# Mutations at the interface of a minibinder with a Bifidobacterium ATP-binding protein

The target was an ATP-binding protein from Bifidobacterium bifidum.

Target sequence: MRRLCDALREELAGKGFHGGFALHDNGLMEDIDPDHMTLLGELLNEIAHNIIRHCPAGCEFDCSVMLHDDVAEVTQYNSVTHPADKSETAVSTRMGLGLCRDRLLHIGGMLRTEVEDGTWMLYARVPLTHQT

Starting minibinder sequence: GTTLYAQVVGEHAFVLLVEPDEDPGYVRVLKLYVDDDGRVTGFPFRVRRGFDLRAFFPFFREISLEELERRVARYPERYERLLRIVRRELAR

All structures were modeled, and the effects on binding are estimates that have not been tested experimentally.

## Loops and strands facing the target's sheet

Step 1 introduced A55S into a binder loop, and the model predicted unaltered binding. Both residues hydrogen-bonded to target R112 through the backbone, which probably made the added hydroxyl immaterial. The starting sequence remained the working design.

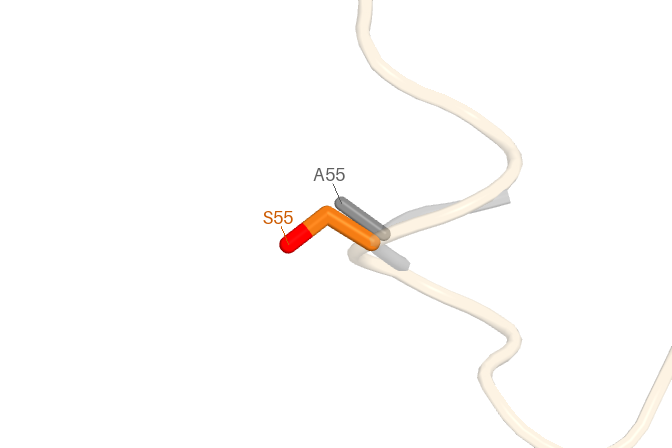
A55S, with no target residue near enough to draw; close-ups show the old side chain in gray, the new one in orange and any target residues in blue. These views use one predicted model apiece and draw its polar contacts as dashes; the text counts only contacts that most of the models share.

In step 2, H12A/K31Y, in binder strands 2 and 3, gave a predicted interface about equal to the working design's and was not kept. Alanine lost the histidine's hydrogen bond to target H24 and most of its packing. Tyrosine gave up the lysine's salt bridge to target D62 but still hydrogen-bonded to S64 and lay against T75 and Y77. The two effects were not separated.

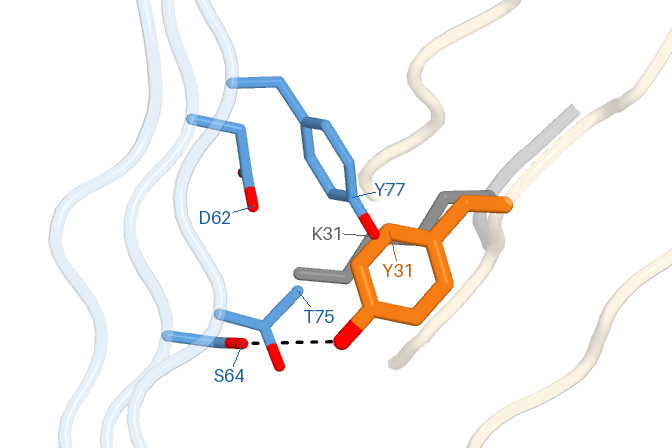
K31Y with target D62, S64, T75 and Y77.

Step 3 tested the loop mutation F43N, by the model's reckoning a weaker binder than the working design. The phenylalanine had covered target E60, F61, D62, Y77 and N78, whereas asparagine made only a backbone hydrogen bond to Y77. A small polar group apparently could not replace the ring's broad surface.

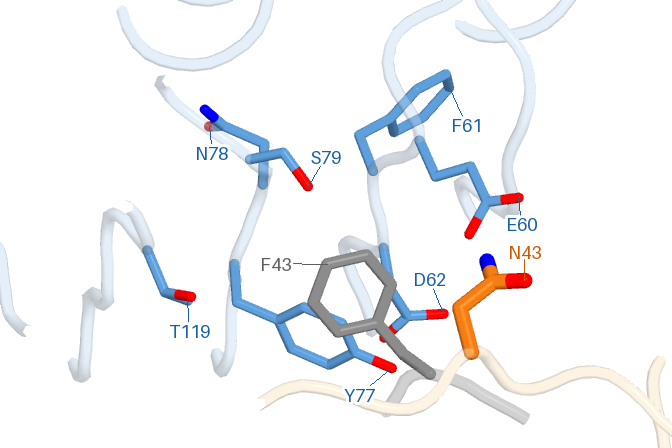
F43N with target E60, F61, D62, Y77, N78, S79 and T119.

In step 4, the loop mutation F51P loosened the predicted hold on the target. The ring had rested on target E114, E116 and M121, and proline found no lasting contact. Lost packing was a likely cause, although binder D52 also came near the like-charged target E116.

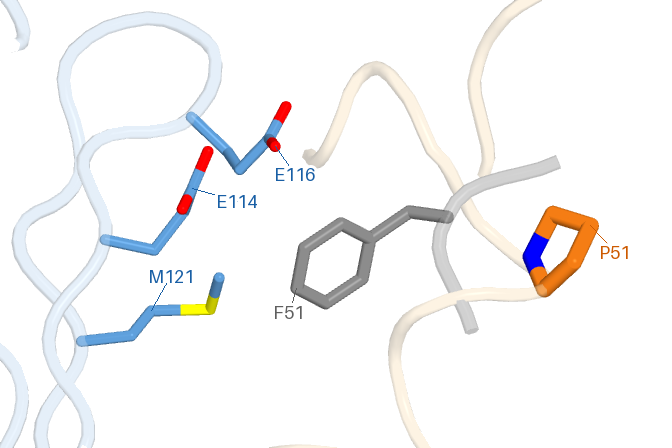
F51P with target E114, E116 and M121.

The binder bearing V9N in strand 1, made in step 5, was predicted to engage the target about as tightly as the working design, which was retained. Asparagine kept the valine's contacts with target N26 and M66 and lost the one with H68, suggesting that this site tolerates a small polar residue.

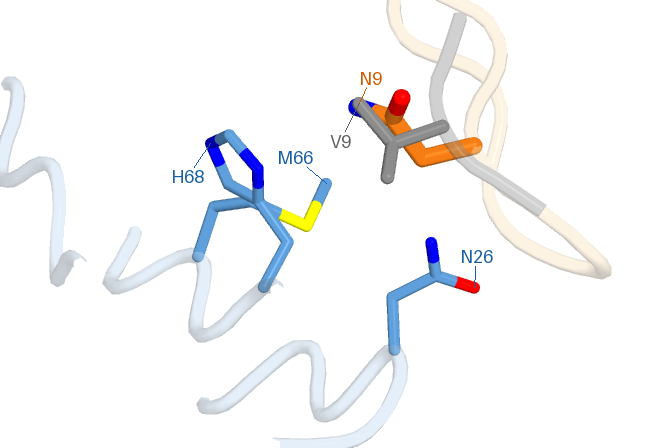
V9N with target N26, M66 and H68.

For the loop mutation F60A in step 6, the model predicted improved binding, and the variant became the working design. Neither residue touched the target consistently, and binder F14 lost its packing against target H24, S64 and M66. The contacts did not explain the gain.

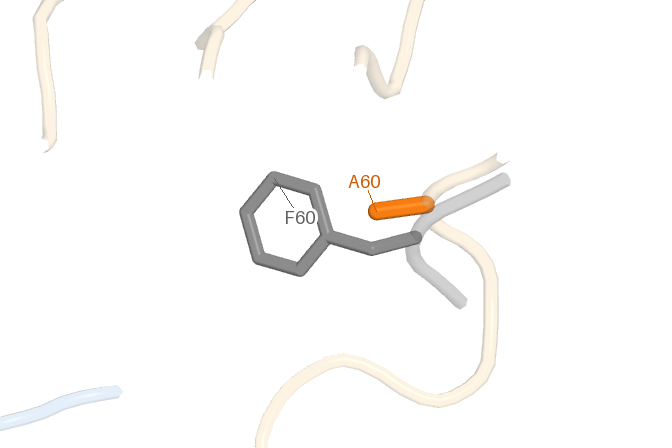
F60A, with no target residue near enough to draw.

Step 7 placed H12R in strand 2, and the predicted interface was worse than the working design's. Arginine still lay against target H24 and N26 but lacked the hydrogen bond to H24. Because that bond had disappeared without net cost in steps 2 and 5, arginine's length or charge was the more plausible liability.

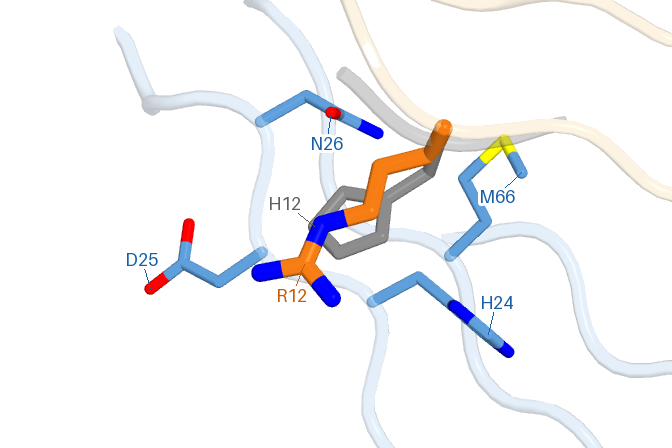
H12R with target H24, D25, N26 and M66.

In step 8, the model rated the loop variant P58I a weaker binder. Isoleucine preserved the contact with target Y123 and added one with M110, while binder F56 lost contact with target L122. Proline's restricted backbone may have helped to position the neighboring aromatic residues.

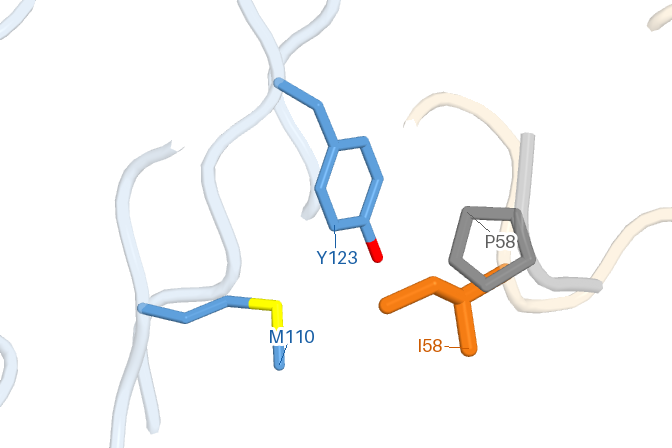
P58I with target M110 and Y123.

Step 9, Y33A in strand 3, gave a firmer predicted hold and was carried forward alongside F60A. Tyrosine had contacted target A22, H24 and D62 and hydrogen-bonded to D62, whereas alanine only grazed H24 and S64. Binder K31 now packed against target D62, and binder H12 gained contacts with target D25 and N26. Removing the bulky ring may have let these neighbors settle against the sheet, although binder Q7 and V9 lost contacts.

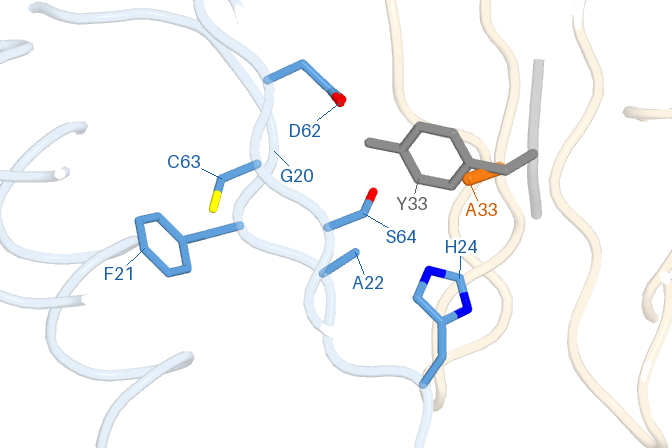
Y33A with nearby target residues, including A22, H24, D62 and S64.

## The target segment from R112 to Y123

In step 10, the binder bearing R46Q in strand 5 was predicted to engage the target far less tightly than the working design. Arginine had formed a salt bridge with target D117. Glutamine still touched and hydrogen-bonded to that loop residue, so the positive charge appeared to be what mattered.

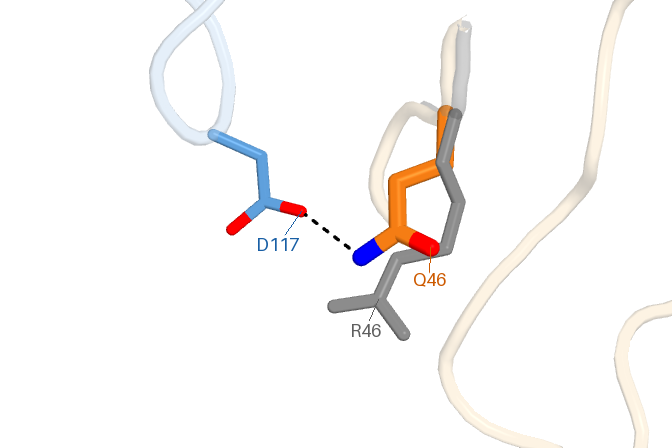
R46Q with target D117.

For the loop mutation F56Y in step 11, the model indicated impaired binding. Phenylalanine had spanned target R112, T113, E114, M121, L122 and Y123. Tyrosine added hydrogen bonds to E114 and the T113 backbone but no longer packed against E114 or Y123. The new bonds probably did not repay the lost packing and the cost of taking a hydroxyl out of water.

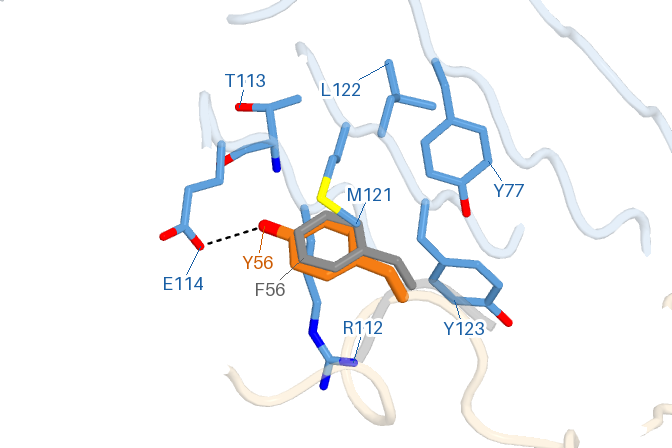
F56Y with target Y77, R112, T113, E114, M121, L122 and Y123.

Step 12 combined D35S/R46Y, in strands 3 and 5, and the modeled interface was worse than the working design's. Serine only brushed target A22, where aspartate had packed, and tyrosine replaced the salt bridge to target D117 with glancing contacts. Binder D37 also lost a salt bridge to target R2. The result fitted a need for charge at binder position 46, but neither mutation could be blamed alone.

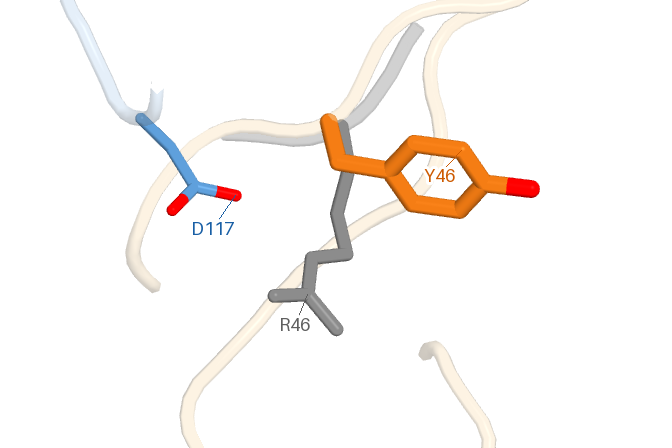
R46Y with target D117.

## The binder's outlying helix and sheet-facing surface

In step 13, the model judged E80A, in helix 2, about as good a binder as the working design, and it was not adopted. Neither residue made a persistent contact with the target, consistent with a position outside the interface.

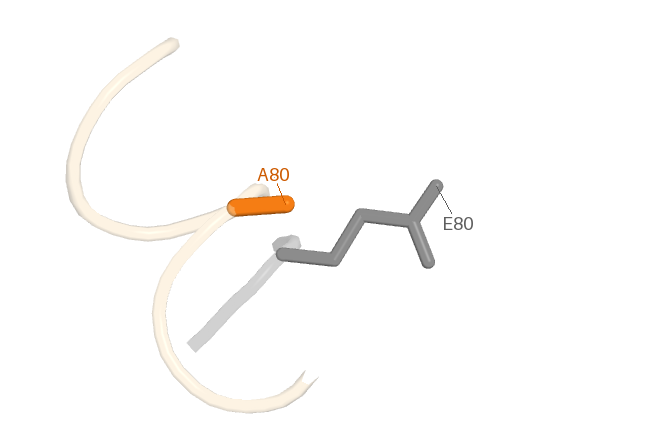
E80A, with no target residue near enough to draw.

Step 14, the loop mutation F43G, left the predicted hold looser. Glycine preserved the backbone hydrogen bond to target Y77 but lost the ring's packing on E60, F61, D62 and Y77. Together with F43N, this pointed to the side chain as the source of the position's value.

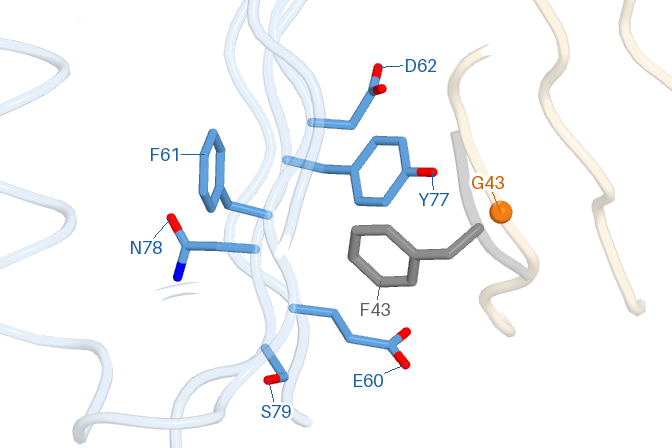
F43G with target E60, F61, D62, Y77, N78 and S79.

With D35I in strand 3, the binder of step 15 was expected to engage the target less tightly. Although more hydrophobic, isoleucine scarcely reached target A22, against which aspartate had rested, and binder V34 lost a backbone hydrogen bond to target H24. The branched side chain may have fitted this part of the strand poorly.

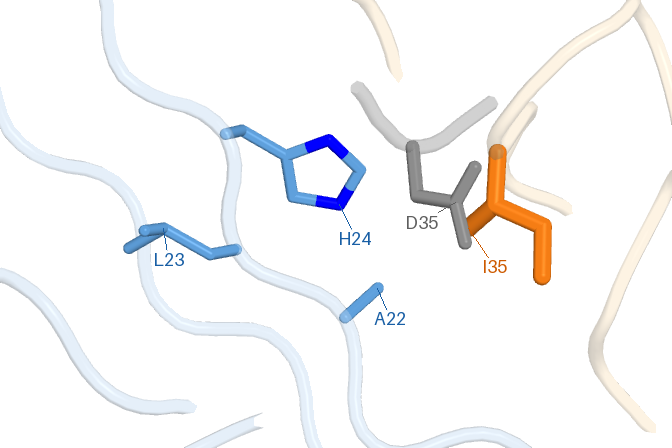
D35I with target A22, L23 and H24.

For Q7A in strand 1, tested in step 16, the model predicted essentially unchanged binding, and the working design stayed as it was. Alanine lost the glutamine's contact with target M66. That contact was perhaps minor, or was offset by a new salt bridge between binder D37 and target R9.

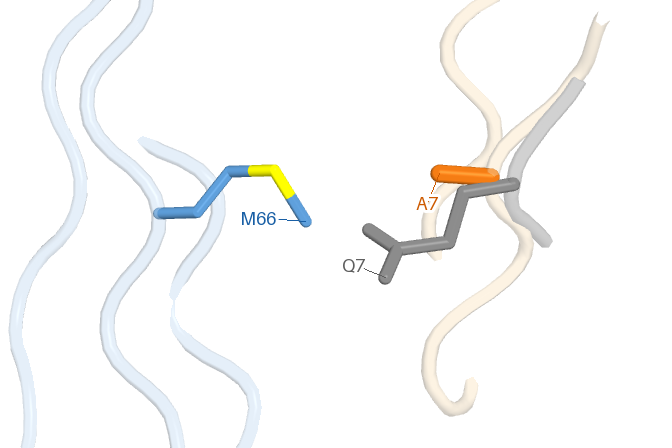
Q7A with target M66.

Step 17 introduced F14I/G38L, in strands 2 and 4; the predicted interface was better than the working design's, and both mutations were kept. In the working design, F14 had again been packing against target H24, S64 and M66, of which isoleucine retained only M66. Neither residue at binder position 38 contacted the target steadily. Binder Q7 gained a hydrogen bond to target E73, and binder V9 gained packing on target M66 and H68. Better seating of strand 1 was a possible explanation, but neither mutation was tested alone.

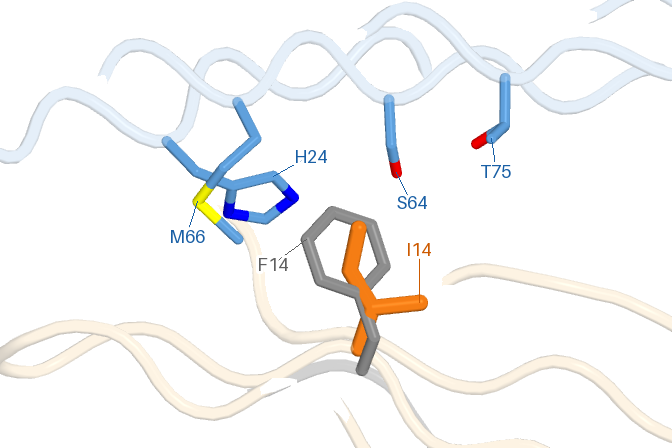
F14I with target H24, S64, M66 and T75.

## The complete interface

The best design carried F14I/Y33A/G38L/F60A. Its interface was modeled with confidence, and its predicted binding was far better than that of the starting design.

Final sequence: GTTLYAQVVGEHAIVLLVEPDEDPGYVRVLKLAVDDDLRVTGFPFRVRRGFDLRAFFPFAREISLEELERRVARYPERYERLLRIVRRELAR

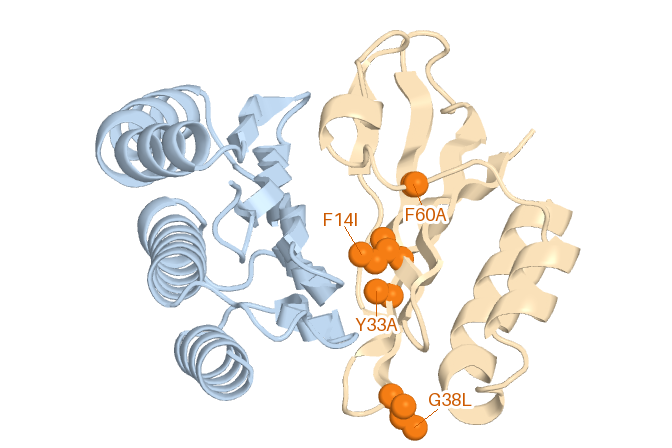
The final complex, with the target in pale blue, the binder in pale orange and the mutated side chains as orange spheres.

The predictions favored a binder that lays hydrophobic rings across the target's strands: F43 against target E60 to D62 and Y77, F51 against target E114, E116 and M121, and F56 across target R112 to E114 and M121 to Y123. They also favored a positively charged R46 opposite target D117, and preferred binder P58 and D35 to isoleucine. Binder F45, F57 and F59 extended the packing and R48 paired with target E116, but these were never varied.

Alanine was favored over an aromatic ring at binder positions 33 and 60, and I14 and L38 were favored as a pair. Positions 7, 9, 55 and 80 tolerated the substitutions tried. The changes to avoid in the binder, according to the model, were neutralizing position 46 above all, followed by removing the ring at 43 or 51, adding a hydroxyl at 56, and placing arginine at 12.